# Substitutions in a nanobody against a Mogibacterium RelE/ParE family toxin

Target, a type II toxin-antitoxin system RelE/ParE family toxin from Mogibacterium: MRQYRIYITEQAEGHLSSIKNYYIEQLNSPEMAINTLRLLRSGIKKLEFMPYRIKRIDEMPWRELGYRKLKINNYYIYYWINDKKSEVYVIAIIYTKMDQKGQLSKL

Starting binder, a 117-residue nanobody (VHH): QLQLVESGGGLVQAGGSMRLSCAASGFTSIVWMGWHRQAPGKQRELVAKILDGSTYYDDSVKGRFTISRDNTKNTVYLQMNSLKVEDTAVYYCAALVKLRGRAKDYWGQGTQVTVSS

The predicted pose of the binder on its target:
């Protein structure tokens, strides 16, 4: 089975930090922060295999750019595949109830 | 030191042409390069992107703008033809770079493009 190398962008790492800080600072729950980040990072790691199993998103222009989204808990993990090099780039991690198009447009 | 340096901006009349350049120095592993723009009071938006022989253009610039890359110089170009007043913005060069186990976006300082009617 072909294994893809995962690269997390600095923007997506920033999203993970913001999620962590939300649970710590607003909800006073470092345990929830740890657990949520573990779920998100575990979901990202699974993209090492068959990342094409999830179809491209429907929204333009990101569909044309090849963006796909994986839902983990209350978050969408947006990623892109460079198949020639067996690489996956995690681009963003966005709370499902936010304006997805508006958040992606900032990237 | 890692730098993206834009050049080529300025004032141009509507219907005219302009070429932007972005030189990348100090980078060893560029995944893609591209151009974004930000008009006053608006969010920054992707204009064009080039990666491994593939190009993408925003619908508002298709047929008028051409992105190209000189890999020997790590330089990306944006040829802008048939310019419109709506193209007035600060244009930013961007690059996604592989690092050990992660990737990072780098941004230039921006160059102003002003299209007069």

Residues are numbered sequentially along each chain, with no antibody numbering scheme. The starting site covered target strand residues Y7, I8, W80, E87 and Y89, loop residue T9, and helical residues E10, Q11, E64, L65 and K85. The binder's CDR1 met the aromatic pair W80 and Y89, while CDR2 and nearby framework residues gathered around E64 and L65. CDR3 ran along the target from Y7 to Q11, making backbone hydrogen bonds with I8 and E10 and salt bridges with E10 and E87.

All structures here were computational predictions, and every outcome was calculated from the modelled interface rather than measured.

1. R102L replaced a CDR3 arginine that only grazed target Y7 and I8. Predicted affinity held level, and the starting design remained the current lead. The leucine was just as peripheral. Elsewhere, binder L51 and L96 gained contact with target L65 and T9, respectively, and binder Y56 lost its contact with target E64. Position 102 probably lay too far out for a hydrophobic side chain to bury useful surface.

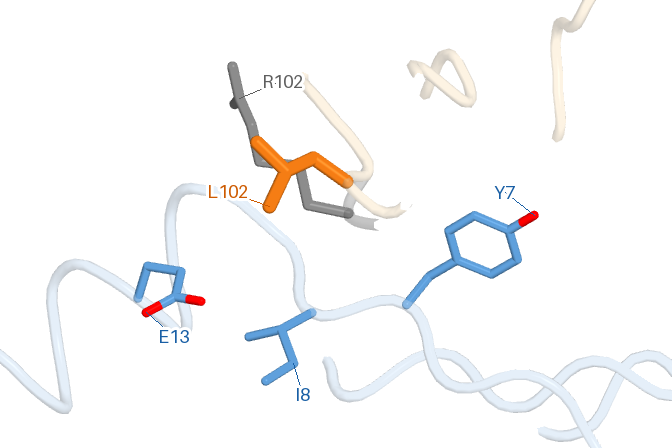
R102L beside target Y7, I8 and E13, with the old side chain in gray, the new one in orange and the target's residues in blue. These views use one predicted model apiece and draw its polar contacts as dashes; only those that persist from model to model count as bonds in the text.

2. V31A trimmed a CDR1 valine that rested against target W80 and Y89. Predicted affinity rose, and the variant became the current lead. The alanine kept only the Y89 contact, but binder L51 now leaned on target N82, and binder D52 formed a hydrogen bond to N82 and a salt bridge with target K85. The smaller side chain may have let CDR2 settle closer to this polar patch, outweighing the lost packing.

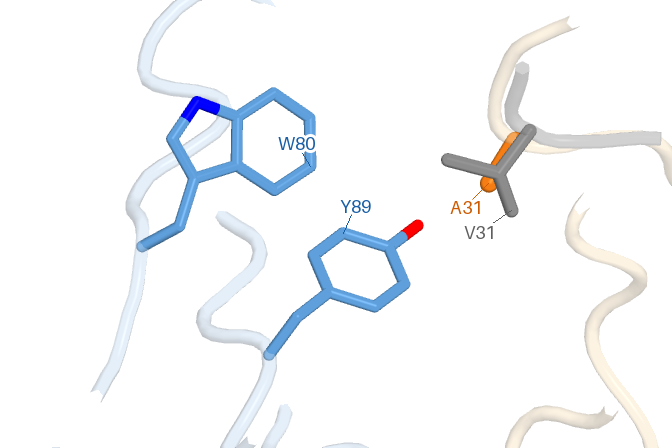
V31A with target W80 and Y89.

3. Y56G removed a CDR2 tyrosine side chain that lay across target E64 and L65. The substitution raised predicted affinity and was carried forward alongside A31. The glycine only skimmed target P61, E64 and L65, but the binder's pose shifted. Its framework now reached the target's C-terminal end, with binder H36 hydrogen bonding to the backbone of target S105 and L107, and binder Q43 to that of target G102. In exchange, binder L46 left target L65, and binder L51 and D52 lost their contacts with target N82. The bulky ring had probably held the nanobody away from this pose, although glycine's backbone flexibility could also have contributed.

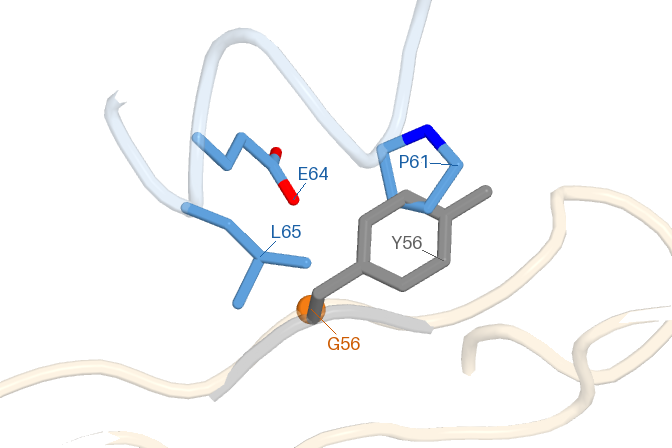
Y56G with target P61, E64 and L65, the old binder superimposed on the new pose.

4. R100S shortened a CDR3 arginine that had no lasting contact with the target. There was no appreciable change in predicted affinity, so the current lead kept R100. The serine did not engage the target either, which suggested that neither length nor positive charge mattered much here.

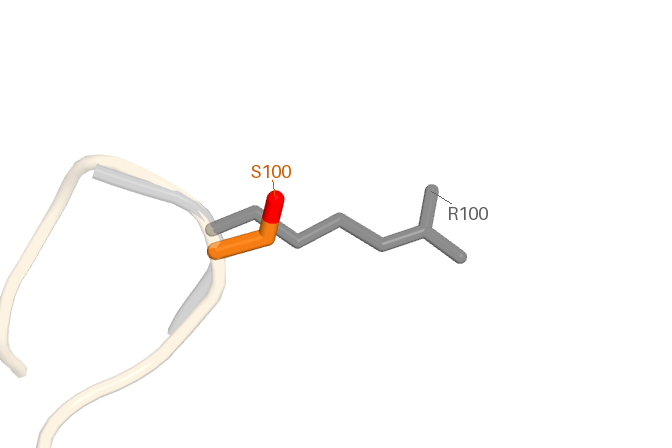
R100S, with no target residue near enough to be drawn.

5. L51R put a charged side chain in place of a CDR2 leucine nestled against target L65 and W80. Predicted affinity stayed about the same, and the substitution was set aside. The arginine kept the W80 contact and hydrogen bonded to the backbone of L65, while binder A31 also came against W80. Arginine's long aliphatic stem can stand in for some leucine packing, so this was plausibly an even trade.

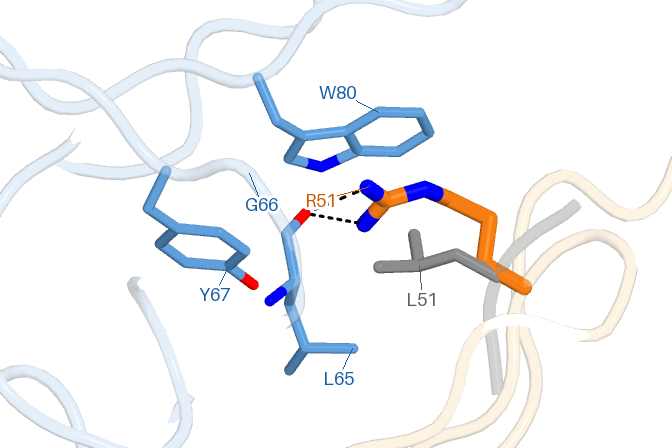
L51R among target L65, G66, Y67 and W80.

6. R102N changed the CDR3 arginine that now brushed target Y7, I8 and E10. This left predicted affinity where it was, and the arginine stayed. The asparagine sat at the fringe of Y7 and I8, and its amide apparently found no hydrogen-bonding partner on the target.

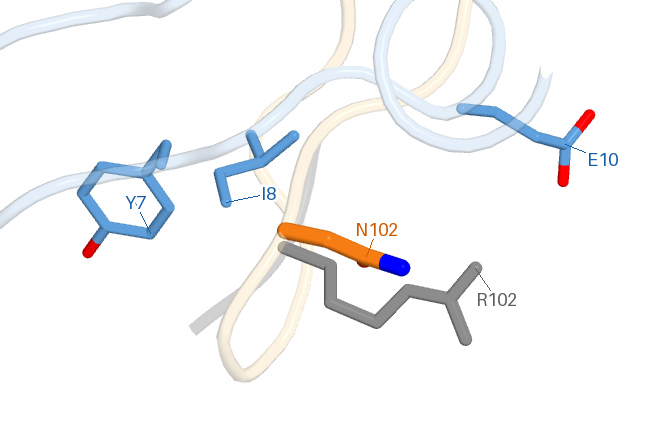
R102N near target Y7, I8 and E10.

7. A31V returned valine to CDR1, now alongside G56, replacing an alanine that touched target Y89. Predicted affinity rose, making this design the current lead. The valine spanned both W80 and Y89 of the target, although packing was lost between binder W32 and target W80, binder L96 and target Y89, and binder K98 and target E87. Since the opposite substitution had helped in step 2, the preferred size seemed to depend on the pose. Alanine may have given the original arrangement room to adjust, whereas in the shifted one a branched side chain could fill the space against the aromatic rings.

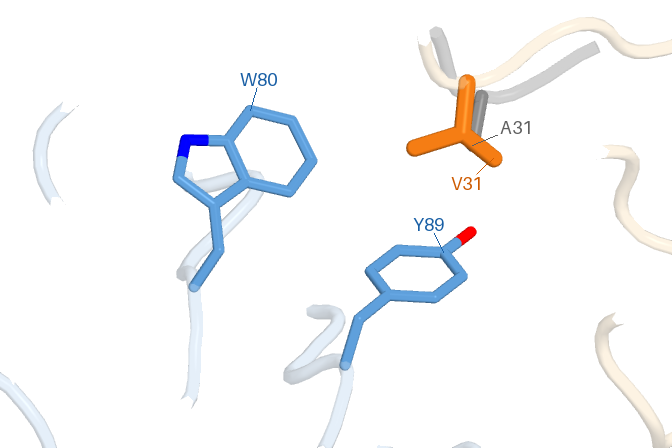
A31V with target W80 and Y89.

8. L51M exchanged the CDR2 leucine on target L65 and W80 for a longer, more flexible hydrophobic residue. Predicted affinity was essentially unchanged, and L51 was retained. The methionine preserved those contacts and also reached target Y67. The extra contact may have been offset by the cost of ordering a more mobile side chain.

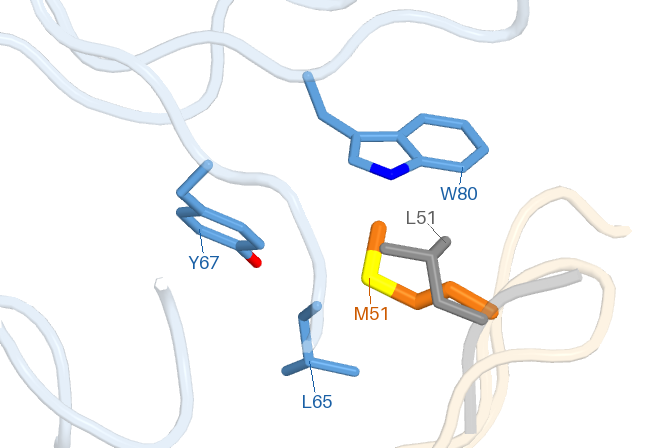
L51M against target L65, Y67 and W80.

9. Y57I replaced a CDR2 tyrosine that made only glancing contact with target P61. With predicted affinity flat, the current lead stood. The isoleucine lay loosely near target P61 and E64. Unlike the tyrosine once at position 56, this ring appeared neither to support nor to obstruct the interface.

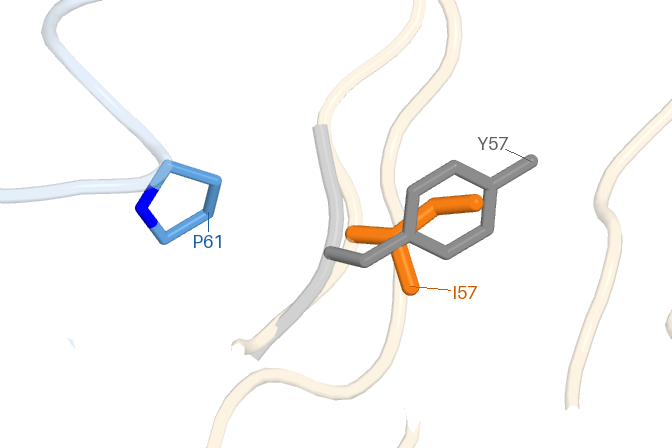
Y57I beside target P61.

10. S54L enlarged a CDR2 serine at the margin of target E64 and L65. Predicted affinity neither rose nor fell appreciably, and the serine was kept. The leucine made hydrophobic contact with L65, but binder K49 lost its hydrogen bond to the backbone of target L107. The gain and the loss may have cancelled.

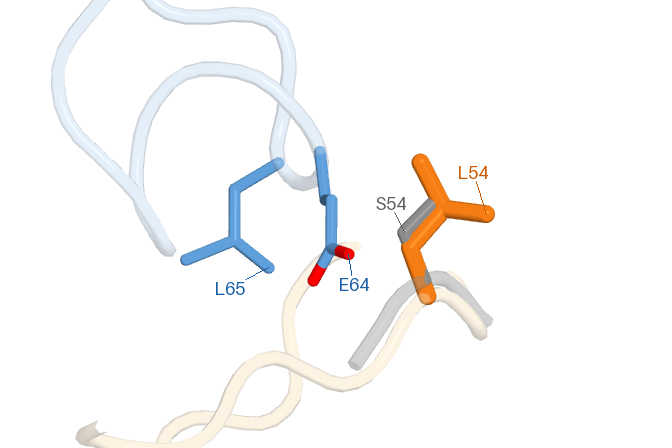
S54L with target E64 and L65.

11. D52S removed the charge of a CDR2 aspartate that leaned on target W80. The variant roughly matched the current lead in predicted affinity and was not adopted. The shorter serine scarcely reached W80. A carboxylate is a modest packing partner for an aromatic ring, so the weakened contact had probably been worth little.

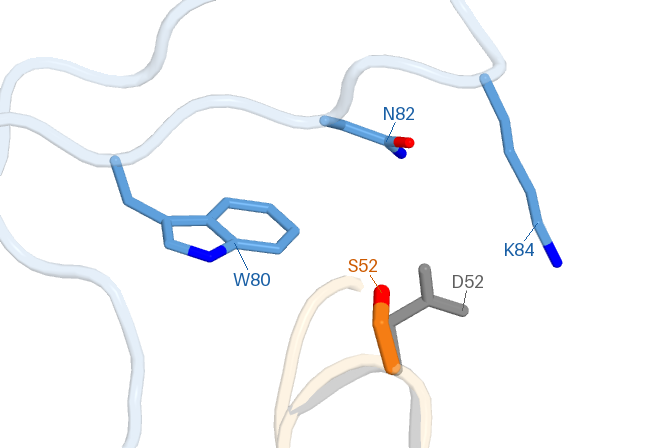
D52S near target W80, N82 and K84.

12. R102G removed the side chain of the CDR3 arginine, which in the current lead only brushed target Y7. Predicted affinity held steady, so the substitution was dropped. The glycine lay lightly against target Y7 and I8, and neighbouring binder A103 gained a backbone-to-backbone hydrogen bond with I8. Added flexibility may have allowed that bond, but the contacts did not explain why it brought no benefit.

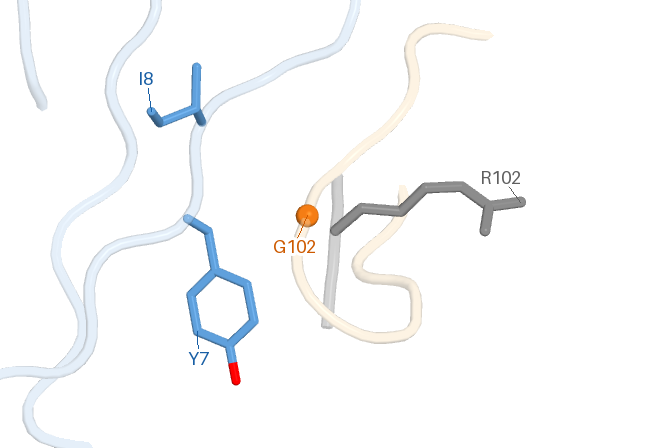
R102G beside target Y7 and I8.

13. R102F placed an aromatic ring at the same position, where the arginine had its faint contact with target Y7. No real change in predicted affinity followed, and R102 remained. The phenylalanine merely skirted target Y7, I8 and E10. With leucine, asparagine, glycine and phenylalanine all comparable to arginine, this side chain most likely faced mainly into solvent.

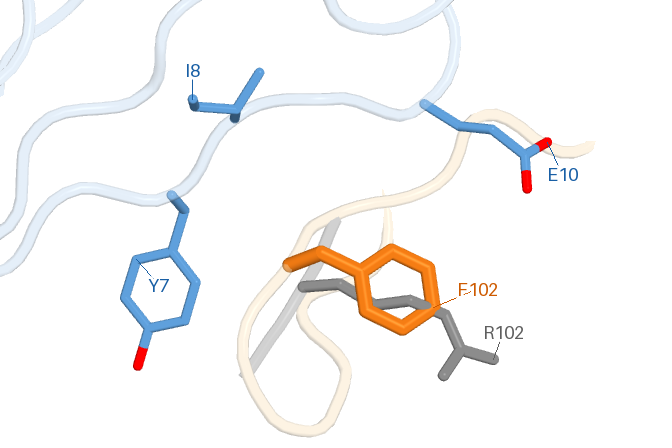
R102F near target Y7, I8 and E10.

14. K104T shortened a CDR3 lysine that lay along target E10. Predicted affinity was little altered, and the current lead kept its lysine. The threonine hardly reached E10. The lysine's salt bridge to that glutamate in the starting design was already absent from the current lead, which may explain why its charge was dispensable.

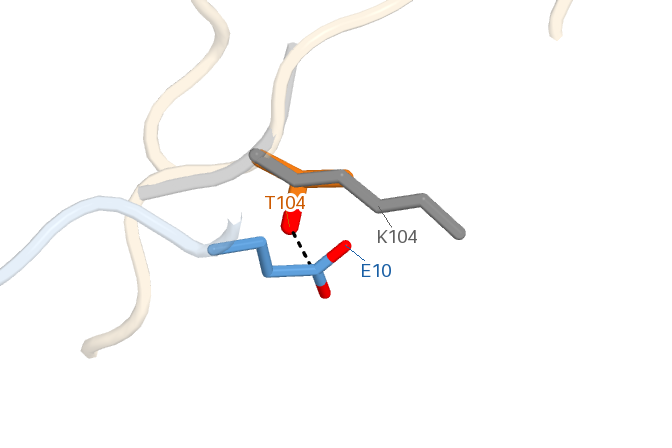
K104T with target E10.

15. Y57L swapped the CDR2 tyrosine at the edge of target P61 for leucine. Predicted affinity came out about even, and the tyrosine stayed. Like isoleucine in step 9, leucine only grazed target P61 and E64, consistent with a position too peripheral for side-chain shape to matter.

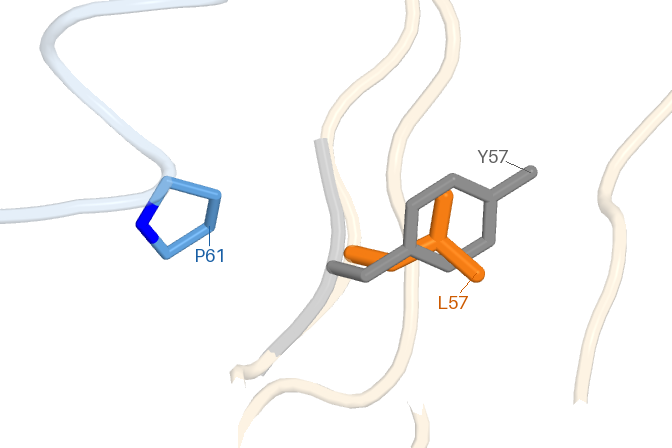
Y57L beside target P61.

16. S29Q lengthened a CDR1 serine that just reached target K85. The substitution made no evident difference to predicted affinity and was not kept. Despite its length, the glutamine formed no persistent contact with the target, perhaps because it turned toward solvent.

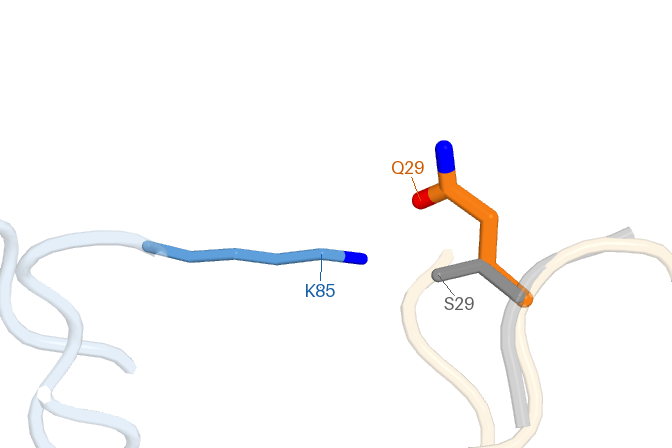
S29Q near target K85.

17. D105S replaced a CDR3 aspartate that both hydrogen bonded to target Q11 and rested against it. Predicted affinity remained much the same, leaving the current lead in place. The serine gave up the packing but kept the hydrogen bond. Because glutamine is neutral, a hydroxyl could probably serve it about as well as a carboxylate.

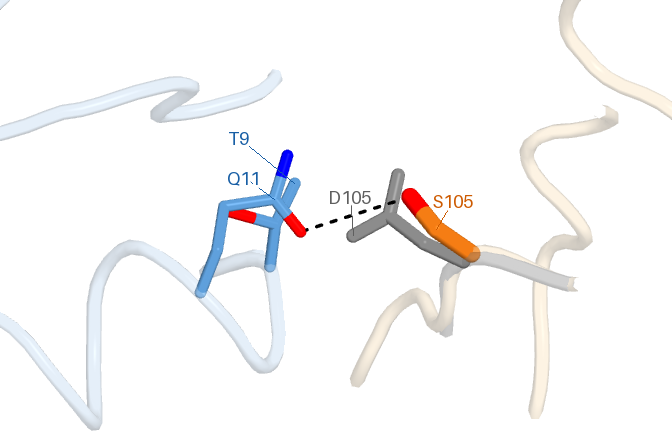
D105S with target T9 and Q11.

The best design overall was the one from step 7: QLQLVESGGGLVQAGGSMRLSCAASGFTSIVWMGWHRQAPGKQRELVAKILDGSTGYDDSVKGRFTISRDNTKNTVYLQMNSLKVEDTAVYYCAALVKLRGRAKDYWGQGTQVTVSS

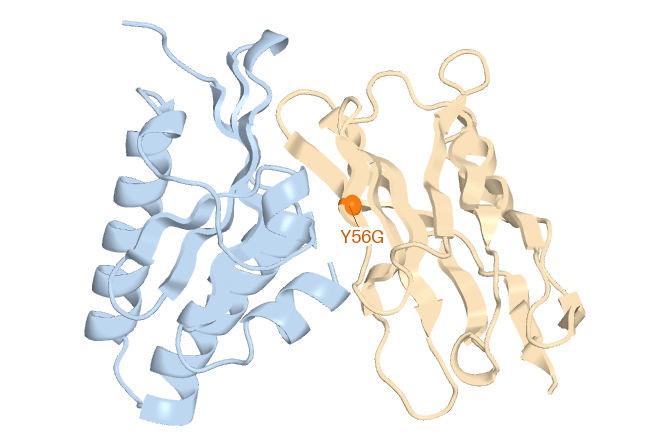
The whole final complex, with the target in pale blue, the binder in pale orange and the position that differs from the start, Y56G, as orange spheres.

Its predicted affinity was far above that of the starting design, and its interface was modelled with confidence. Because step 7 reversed step 2, Y56G was the only net substitution, so the comparison with the start isolated its effect.

Against this target, the predictions favored a pose that brought the nanobody framework onto the toxin's C-terminal end. That pose came with glycine at binder position 56, the only replacement tried there. In the final model, binder H36 hydrogen bonded to the backbone of target S105 and L107, and binder R44 to that of target K106. Binder L46 lay against target P61, W62 and S105 and paired its backbone with that of S105. Binder K49 rested on target L65 and hydrogen bonded to target Y67 and the L107 backbone, while binder K62 formed a salt bridge with target E64. These binder residues were never varied, so the case for them rested on their modelled contacts.

On the target's hydrophobic surface, the predictions favored valine over alanine at binder position 31 once G56 was present, covering target W80 and Y89. Binder position 51 accepted leucine, methionine or arginine, each with enough aliphatic length to lie on target W80. In CDR3, binder L96 and A103 covered target T9, A103 made a backbone hydrogen bond with target E10, and binder K98 paired its positive charge with target E87, though none of these was varied either. At binder position 105, aspartate or serine served as a small hydrogen-bonding partner for target Q11.

The predictions argued mainly against tyrosine at binder position 56, and by inference against similar bulk there, even when it appears to make useful contacts. They offered no reward for the substitutions tried at peripheral binder positions 29, 54, 57, 100 and 102, or for trimming 52 and 104. They also favored revisiting side-chain sizes after a pose shift, since the preference at position 31 did not survive one.